Reshaping an antibody against a hemerythrin

The starting design is an antibody Fv, a paired set of heavy-chain and light-chain variable domains, sitting against the helices and neighbouring loops of a hemerythrin from Nautiliaceae. Every structure and outcome here comes from computer prediction, and none from a laboratory measurement.

The target sequence: MELNQVAFEPMNEVHNREAEILEKLLQAIEHKEPLEEVYEEFVKDVENHFSFEQELMEKYNFFAKMPHKMEHDKILNELYELRNDLNNYEKMEKYFKEHFIPWLHNHIATMDTVTAGFFNMVGATTN

The starting design: VH: EVKLLESGPGLVQPSQTLSLTCTVSGFSLTDYIVSWVRQPPGKGLEWIAAIVNNGNTRYNSALKSRLSINRDTSKSQVFLKMNSLQTEDTAIYFCTRVDESMSFDYWGPGTMVTVSS VL: DIQMTQSPPSLSASLGDKVTITCQASQDLYGQLAWYQQKPGKAPRQLIRYATTLQLGTPSRFSGSGSGRDFSFSISNVASEDIASYYCLQSFNLFTFGAGTKLEIK

Numbering runs sequentially along each chain, not by an antibody scheme. The heavy-chain loops meet the target's Tyr60 to Phe63 stretch and its helical residues Val114, Phe118, Met121 and Val122. The light-chain loops reach the target's Asn4 to Ala7 loop, along with Thr113, Val114, Asn120 and Met121. Each variant is compared with the working design, the best one so far.

Would swapping heavy-chain Met102 to Phe and light-chain Phe92 to Leu be worthwhile? No, predicted binding declines. Met102 lies against target Val114 and Phe118, and Phe92 against target Gln5, Val6 and Ala7. The variant cannot be placed reliably, so its contacts offer no explanation, and neither swap is kept.

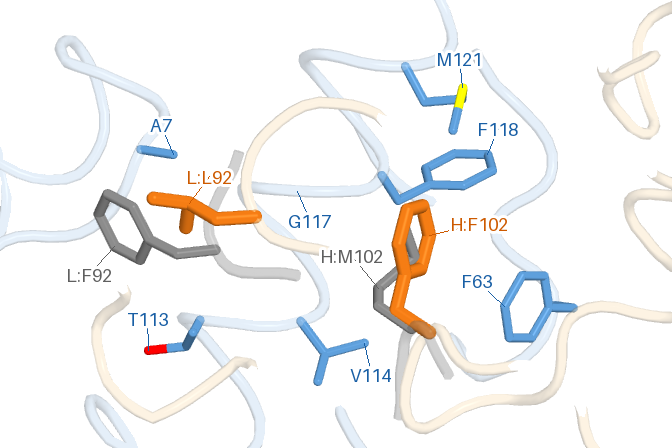
Heavy-chain Met102 to Phe and light-chain Phe92 to Leu near target Ala7, Val114 and Phe118, with old side chains gray, new ones orange and target residues blue. These views use one predicted model apiece and draw its polar contacts as dashes; a bond that most other predictions lack is treated as absent in the text.

Is the heavy-chain Val52 to Thr variant predicted to bind more strongly? Yes, and it becomes the working design. Both side chains rest against target Met121 and Val122. Threonine keeps valine's branched shape and adds a hydroxyl, which may suit a spot near exposed backbone, but the unchanged contacts do not explain the gain.

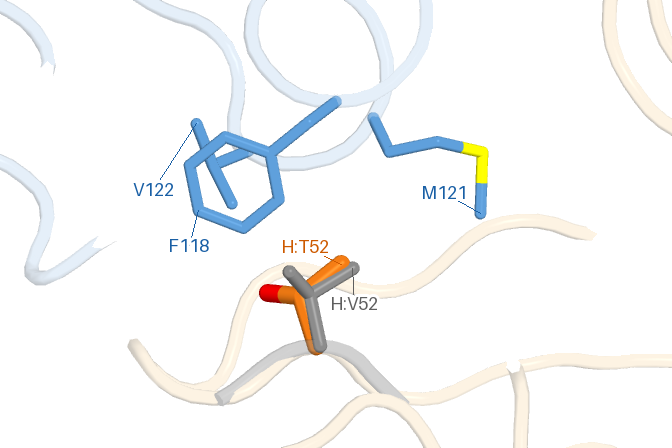
Heavy-chain Val52 to Thr beside target Phe118, Met121 and Val122.

Is a variant with heavy-chain Asn53 to Ser and Ser101 to Met expected to bind worse? Yes, far worse. Asn53 hydrogen bonds to the backbone of target Tyr60 and Asn61 and leans on Phe118, while Ser101 only grazes target Val114. Serine may be too short to take over those bonds, but no dependable arrangement emerges to check this.

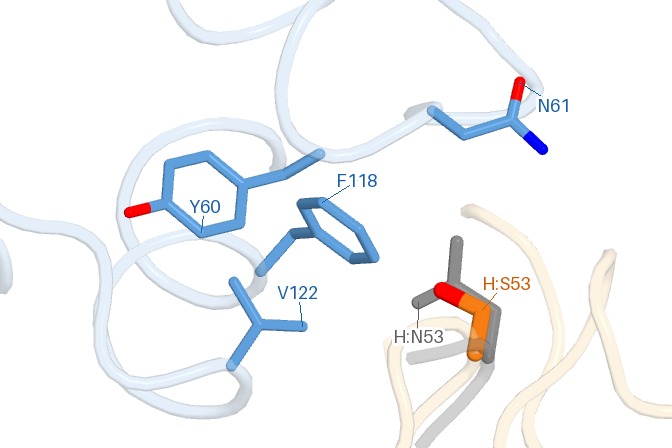
Heavy-chain Asn53 to Ser near target Tyr60, Asn61 and Phe118.

Would heavy-chain Asp99 to Phe with Ser101 to Thr be worth keeping? Yes, predicted binding improves, and both carry forward. Before and after, position 99 only brushes target Phe63, and position 101 target Val114. Less polar side chains may suit these greasy neighbours, though the contacts show no clear cause.

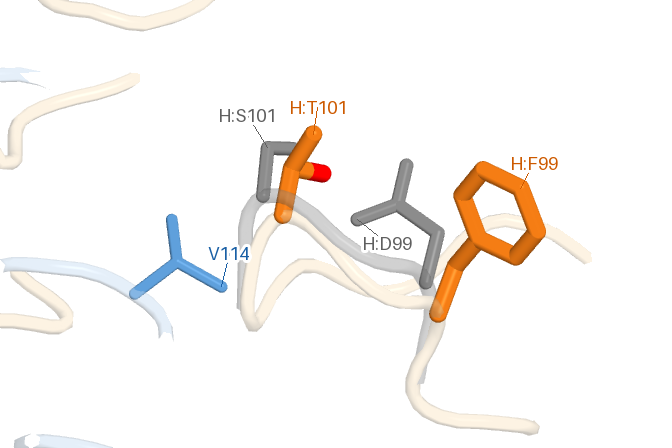
Heavy-chain Asp99 to Phe and Ser101 to Thr, with target Val114.

Do heavy-chain Asp31 to Tyr and Asn53 to Asp make a stronger predicted binder? No, a weaker one. Tyr31 settles against target Asn61, which Asp31 only skims here. Asp53 still meets target Phe118 but loses the backbone hydrogen bonds to Tyr60 and Asn61. That loss is a plausible cause, since a carboxylate cannot donate hydrogen bonds as an amide does.

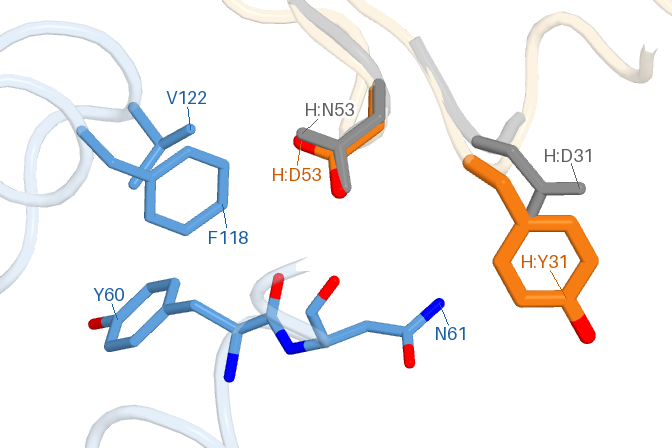
Heavy-chain Asn53 to Asp and Asp31 to Tyr near target Tyr60, Asn61 and Phe118.

Is predicted binding worse when heavy-chain Asn53 to Ser comes with Glu100 to Gly? Yes, much worse, and the complex has no trustworthy placement. The swaps remove the amide that bonds to the target backbone and the glutamate side chain lying along target Phe63 and Ala64. Serine at 53 is a recurring suspect, but it is never tested alone.

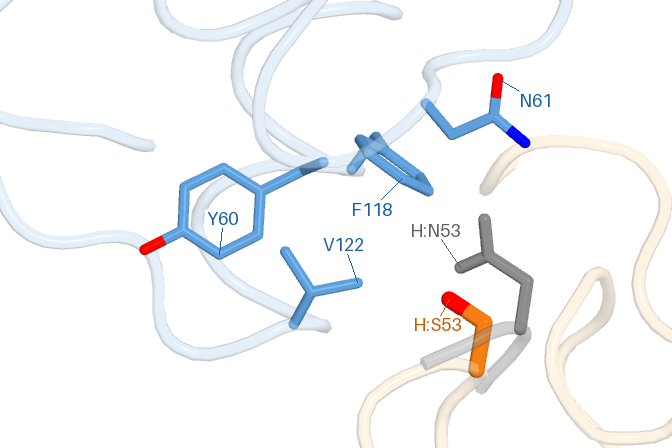
Heavy-chain Asn53 to Ser with target Tyr60, Asn61, Phe118 and Val122.

Should we adopt light-chain Tyr30 to Phe and Phe92 to Leu? No, modelled binding falls. Phe30 stays against target Asn4 and Gln5 but, lacking a hydroxyl, loses the hydrogen bond to Gln5. Leu92 hardly reaches target Ala7, whereas the ring covers Val6 and Ala7. Heavy-chain Asn56 also slips off target Val122.

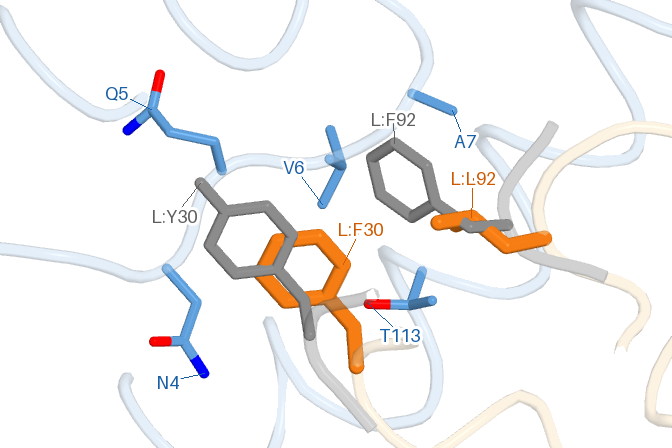
Light-chain Tyr30 to Phe and Phe92 to Leu beside target Asn4, Gln5, Val6 and Ala7.

Is the variant with heavy-chain Asn56 to Arg and light-chain Tyr30 to Val a stronger predicted binder? Yes, and it takes over as the working design. Arg56 gives up a backbone hydrogen bond to target Met121 but extends along Val122 to Gly123. Val30 keeps target Asn4 and trades Gln5 for Ala109, while heavy-chain Met102 gains target Phe63. A closer nonpolar fit may outweigh the lost hydrogen bonds.

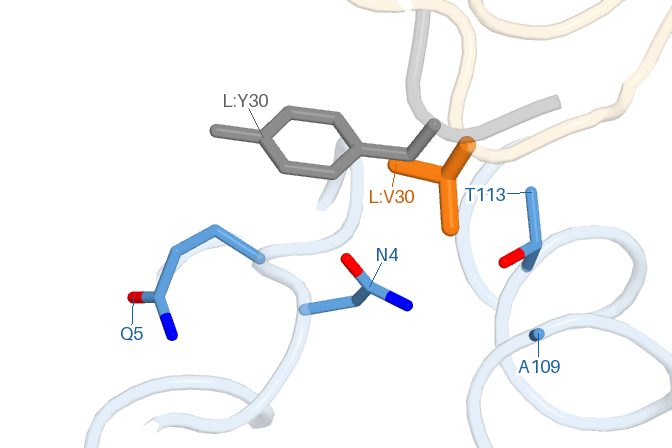
Light-chain Tyr30 to Val among target Asn4, Gln5 and Ala109.

Do light-chain Thr52 to Ser and Phe92 to Tyr make predicted binding worse? No, it is better, and both stay. Position 52 has no lasting target contact in either form. Tyr92 keeps the ring's contacts with target Val6, Ala7 and Thr113 and adds hydrogen bonds to the backbone of Gln5, Val6 and Ala7. Its hydroxyl is the likelier source of the gain, since loops often leave backbone groups free to pair.

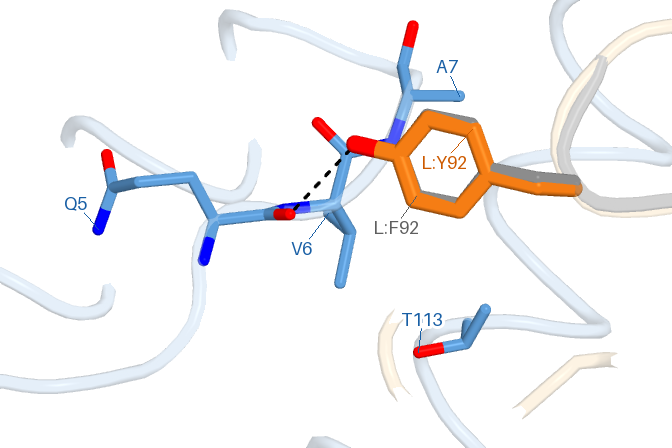
Light-chain Phe92 to Tyr beside target Gln5, Val6, Ala7 and Thr113.

Would heavy-chain Arg58 to Lys with light-chain Val30 to Tyr be worth adopting? No, predicted binding drops sharply. Lys58 still lies against target Met121 but loses arginine's hydrogen bonds to the backbone of Asn120 and Met121. Tyr30 meets target Gln5 instead of Asn4 and Ala109. Heavy-chain Phe99 and Met102 both leave target Phe63, and new contacts elsewhere evidently do not compensate.

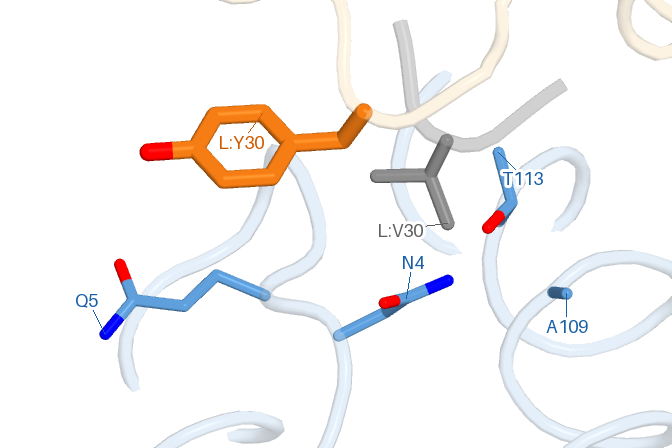
Light-chain Val30 to Tyr near target Asn4, Gln5 and Ala109.

Are heavy-chain Asn54 to Ser and Thr101 to Gly expected to strengthen binding? No, it is far weaker. Asn54 rests on target Val122 and hydrogen bonds to its backbone, while Thr101 just grazes target Val114. Serine may lack the reach, and glycine may loosen the loop, but the variant's placement is too uncertain to tell.

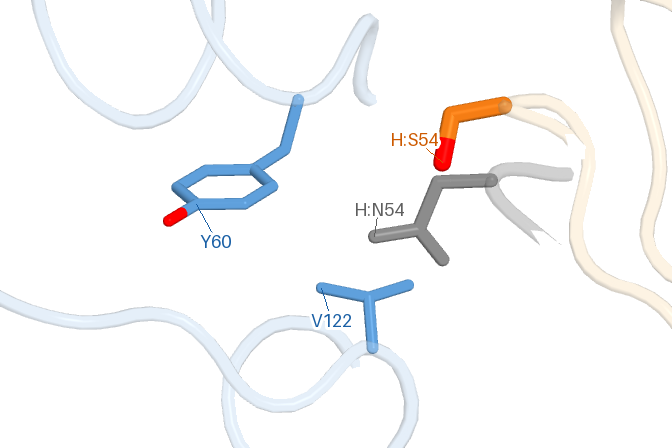
Heavy-chain Asn54 to Ser near target Tyr60 and Val122.

Is light-chain Val30 to Tyr, on its own, a worse predicted binder? Yes, it is worse. The ring again exchanges target Asn4 and Ala109 for Gln5. Heavy-chain Met102 loses target Phe63, and light-chain Tyr92 loses its bond to the Gln5 backbone, so the bulk seems to disturb the wider fit. The steeper fall when Lys58 accompanies this swap suggests that heavy-chain Arg58 matters too.

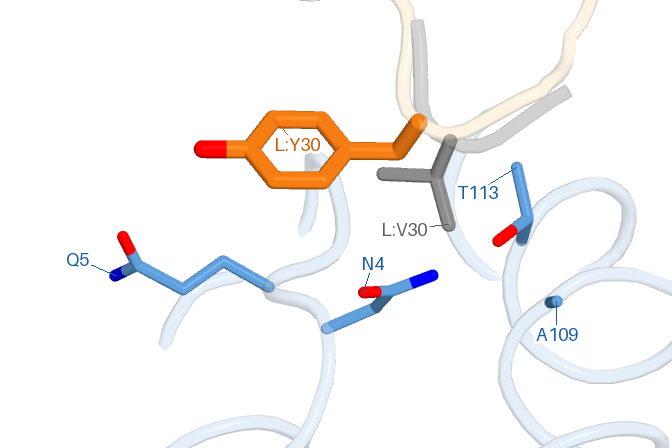
Light-chain Val30 to Tyr with target Asn4, Gln5, Ala109 and Thr113.

Is it worth taking heavy-chain Asp31 to Ala and light-chain Tyr92 to Arg? No, computed binding declines steeply. Ala31 cannot make the hydrogen bond that Asp31 now forms with target Asn61. Arg92 only brushes target Ala7, giving up the tyrosine's backbone bonds and snug fit, and light-chain Val30 leaves target Asn4 and Ala109. A flexible, charged side chain seems a poor substitute for the ring, though either swap could contribute.

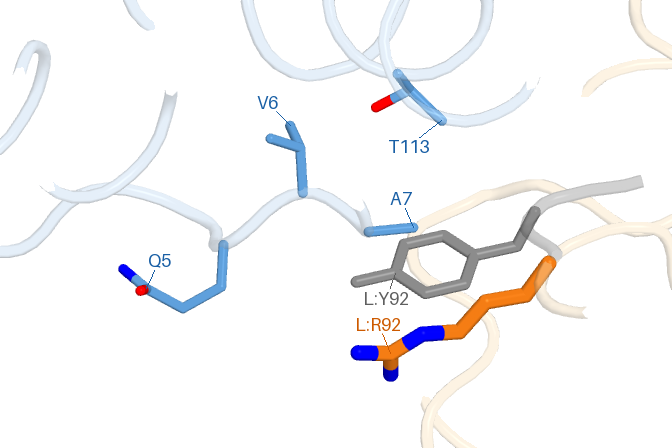
Light-chain Tyr92 to Arg near target Gln5, Val6, Ala7 and Thr113.

Does the variant with heavy-chain Thr101 to Leu and light-chain Tyr50 to Phe bind more strongly in the prediction? No, far more weakly. Leu101 makes fuller contact with target Val114, but Phe50 shifts from target Thr110 and Val114 to Ala109 and Thr110. Heavy-chain Met102 loses both target Val114 and Phe63. The leucine may be crowding out better-placed neighbours, although the missing hydroxyl could also matter.

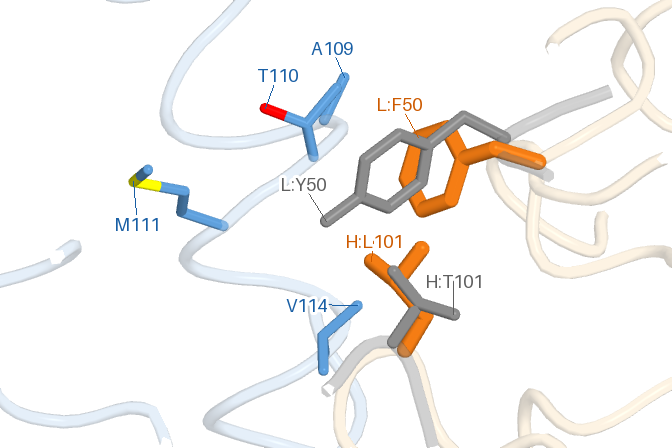
Light-chain Tyr50 to Phe and heavy-chain Thr101 to Leu beside target Ala109, Thr110 and Val114.

Are heavy-chain Asn54 to Thr and light-chain Gln32 to Arg predicted to hurt binding? Yes, by a wide margin. Thr54 touches target Tyr60, abandoning Val122 and its backbone bond, while Arg32 meets target Thr113 as glutamine does. Light-chain Asn93 gains a bond to target Asn120, but heavy-chain Met102 loses target Phe63 and light-chain Val30 loses target Ala109. Together with the serine variant, this suggests position 54 needs asparagine's reach.

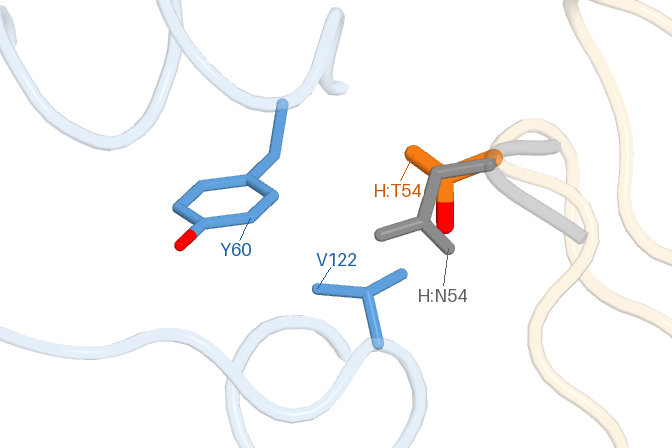
Heavy-chain Asn54 to Thr near target Tyr60 and Val122.

Would heavy-chain Asn53 to Gln with light-chain Gly31 to Ser be worth keeping? Yes, predicted binding improves, and both are adopted. Gln53 loses the bond to target Tyr60 but keeps the Asn61 backbone bond and the Phe118 contact. Ser31 lightly touches target Ala109, where glycine has no steady contact. Heavy-chain Thr30 gains a backbone bond to target Asn61, while heavy-chain Asn54 sits less snugly on target Val122. Unlike serine or aspartate, glutamine preserves an amide, which may be why it is accommodated.

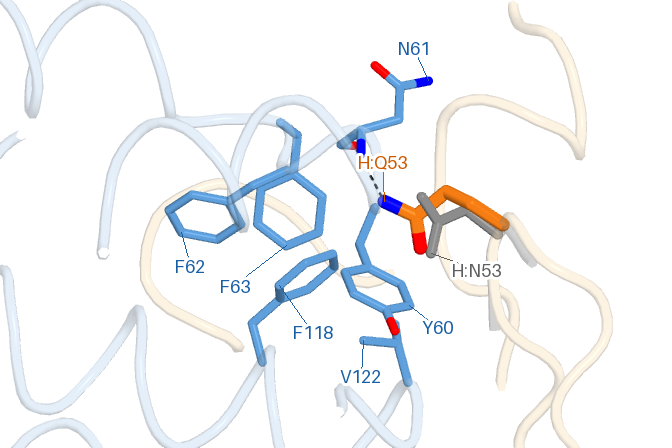
Heavy-chain Asn53 to Gln beside target Tyr60, Asn61 and Phe118.

That variant is the best overall, with a confidently modelled interface and far better predicted binding than the start. It carries heavy-chain Thr52, Gln53, Arg56, Phe99 and Thr101, and light-chain Val30, Ser31, Ser52 and Tyr92.

The final design: VH: EVKLLESGPGLVQPSQTLSLTCTVSGFSLTDYIVSWVRQPPGKGLEWIAAITQNGRTRYNSALKSRLSINRDTSKSQVFLKMNSLQTEDTAIYFCTRVFETMSFDYWGPGTMVTVSS VL: DIQMTQSPPSLSASLGDKVTITCQASQDLVSQLAWYQQKPGKAPRQLIRYASTLQLGTPSRFSGSGSGRDFSFSISNVASEDIASYYCLQSYNLFTFGAGTKLEIK

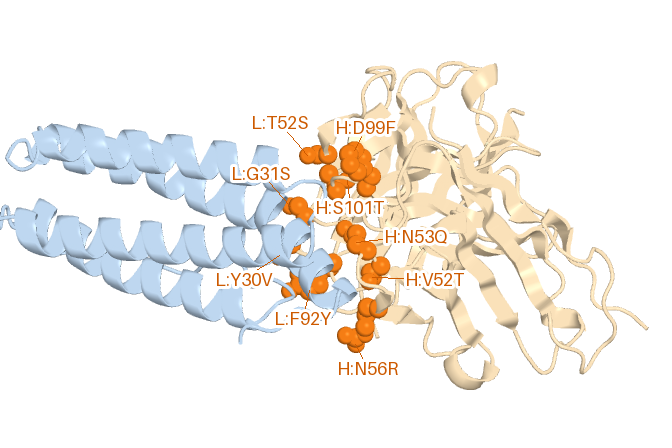
The whole final complex, with the target pale blue, the binder pale orange and side chains that differ from the start as orange spheres.

So what does this target want? The predictions favor nonpolar cover for its Phe63, Val114, Phe118 and Met121, supplied by heavy-chain Ile33, Phe99 and Met102 and light-chain Tyr50, Leu94 and Phe95, with heavy-chain Thr52 beside Met121 and Val122. Around that patch, they favor side chains that pair with the target's backbone: a heavy-chain amide at 53 for Asn61, heavy-chain Asn54 for Val122, heavy-chain Arg58 for Asn120 and Met121, and light-chain Tyr92 for Gln5 through Ala7. Compact valine suits light-chain 30, between target Asn4 and Ala109.

They disfavor tyrosine at light-chain 30, leucine or arginine at light-chain 92, shortening or replacing the amides at heavy-chain 53 and 54, lysine at heavy-chain 58, and swaps that pull heavy-chain Met102 off target Phe63. Most of these lessons come from paired swaps, and only the preferences for heavy-chain Thr52 and light-chain Val30 are tested singly.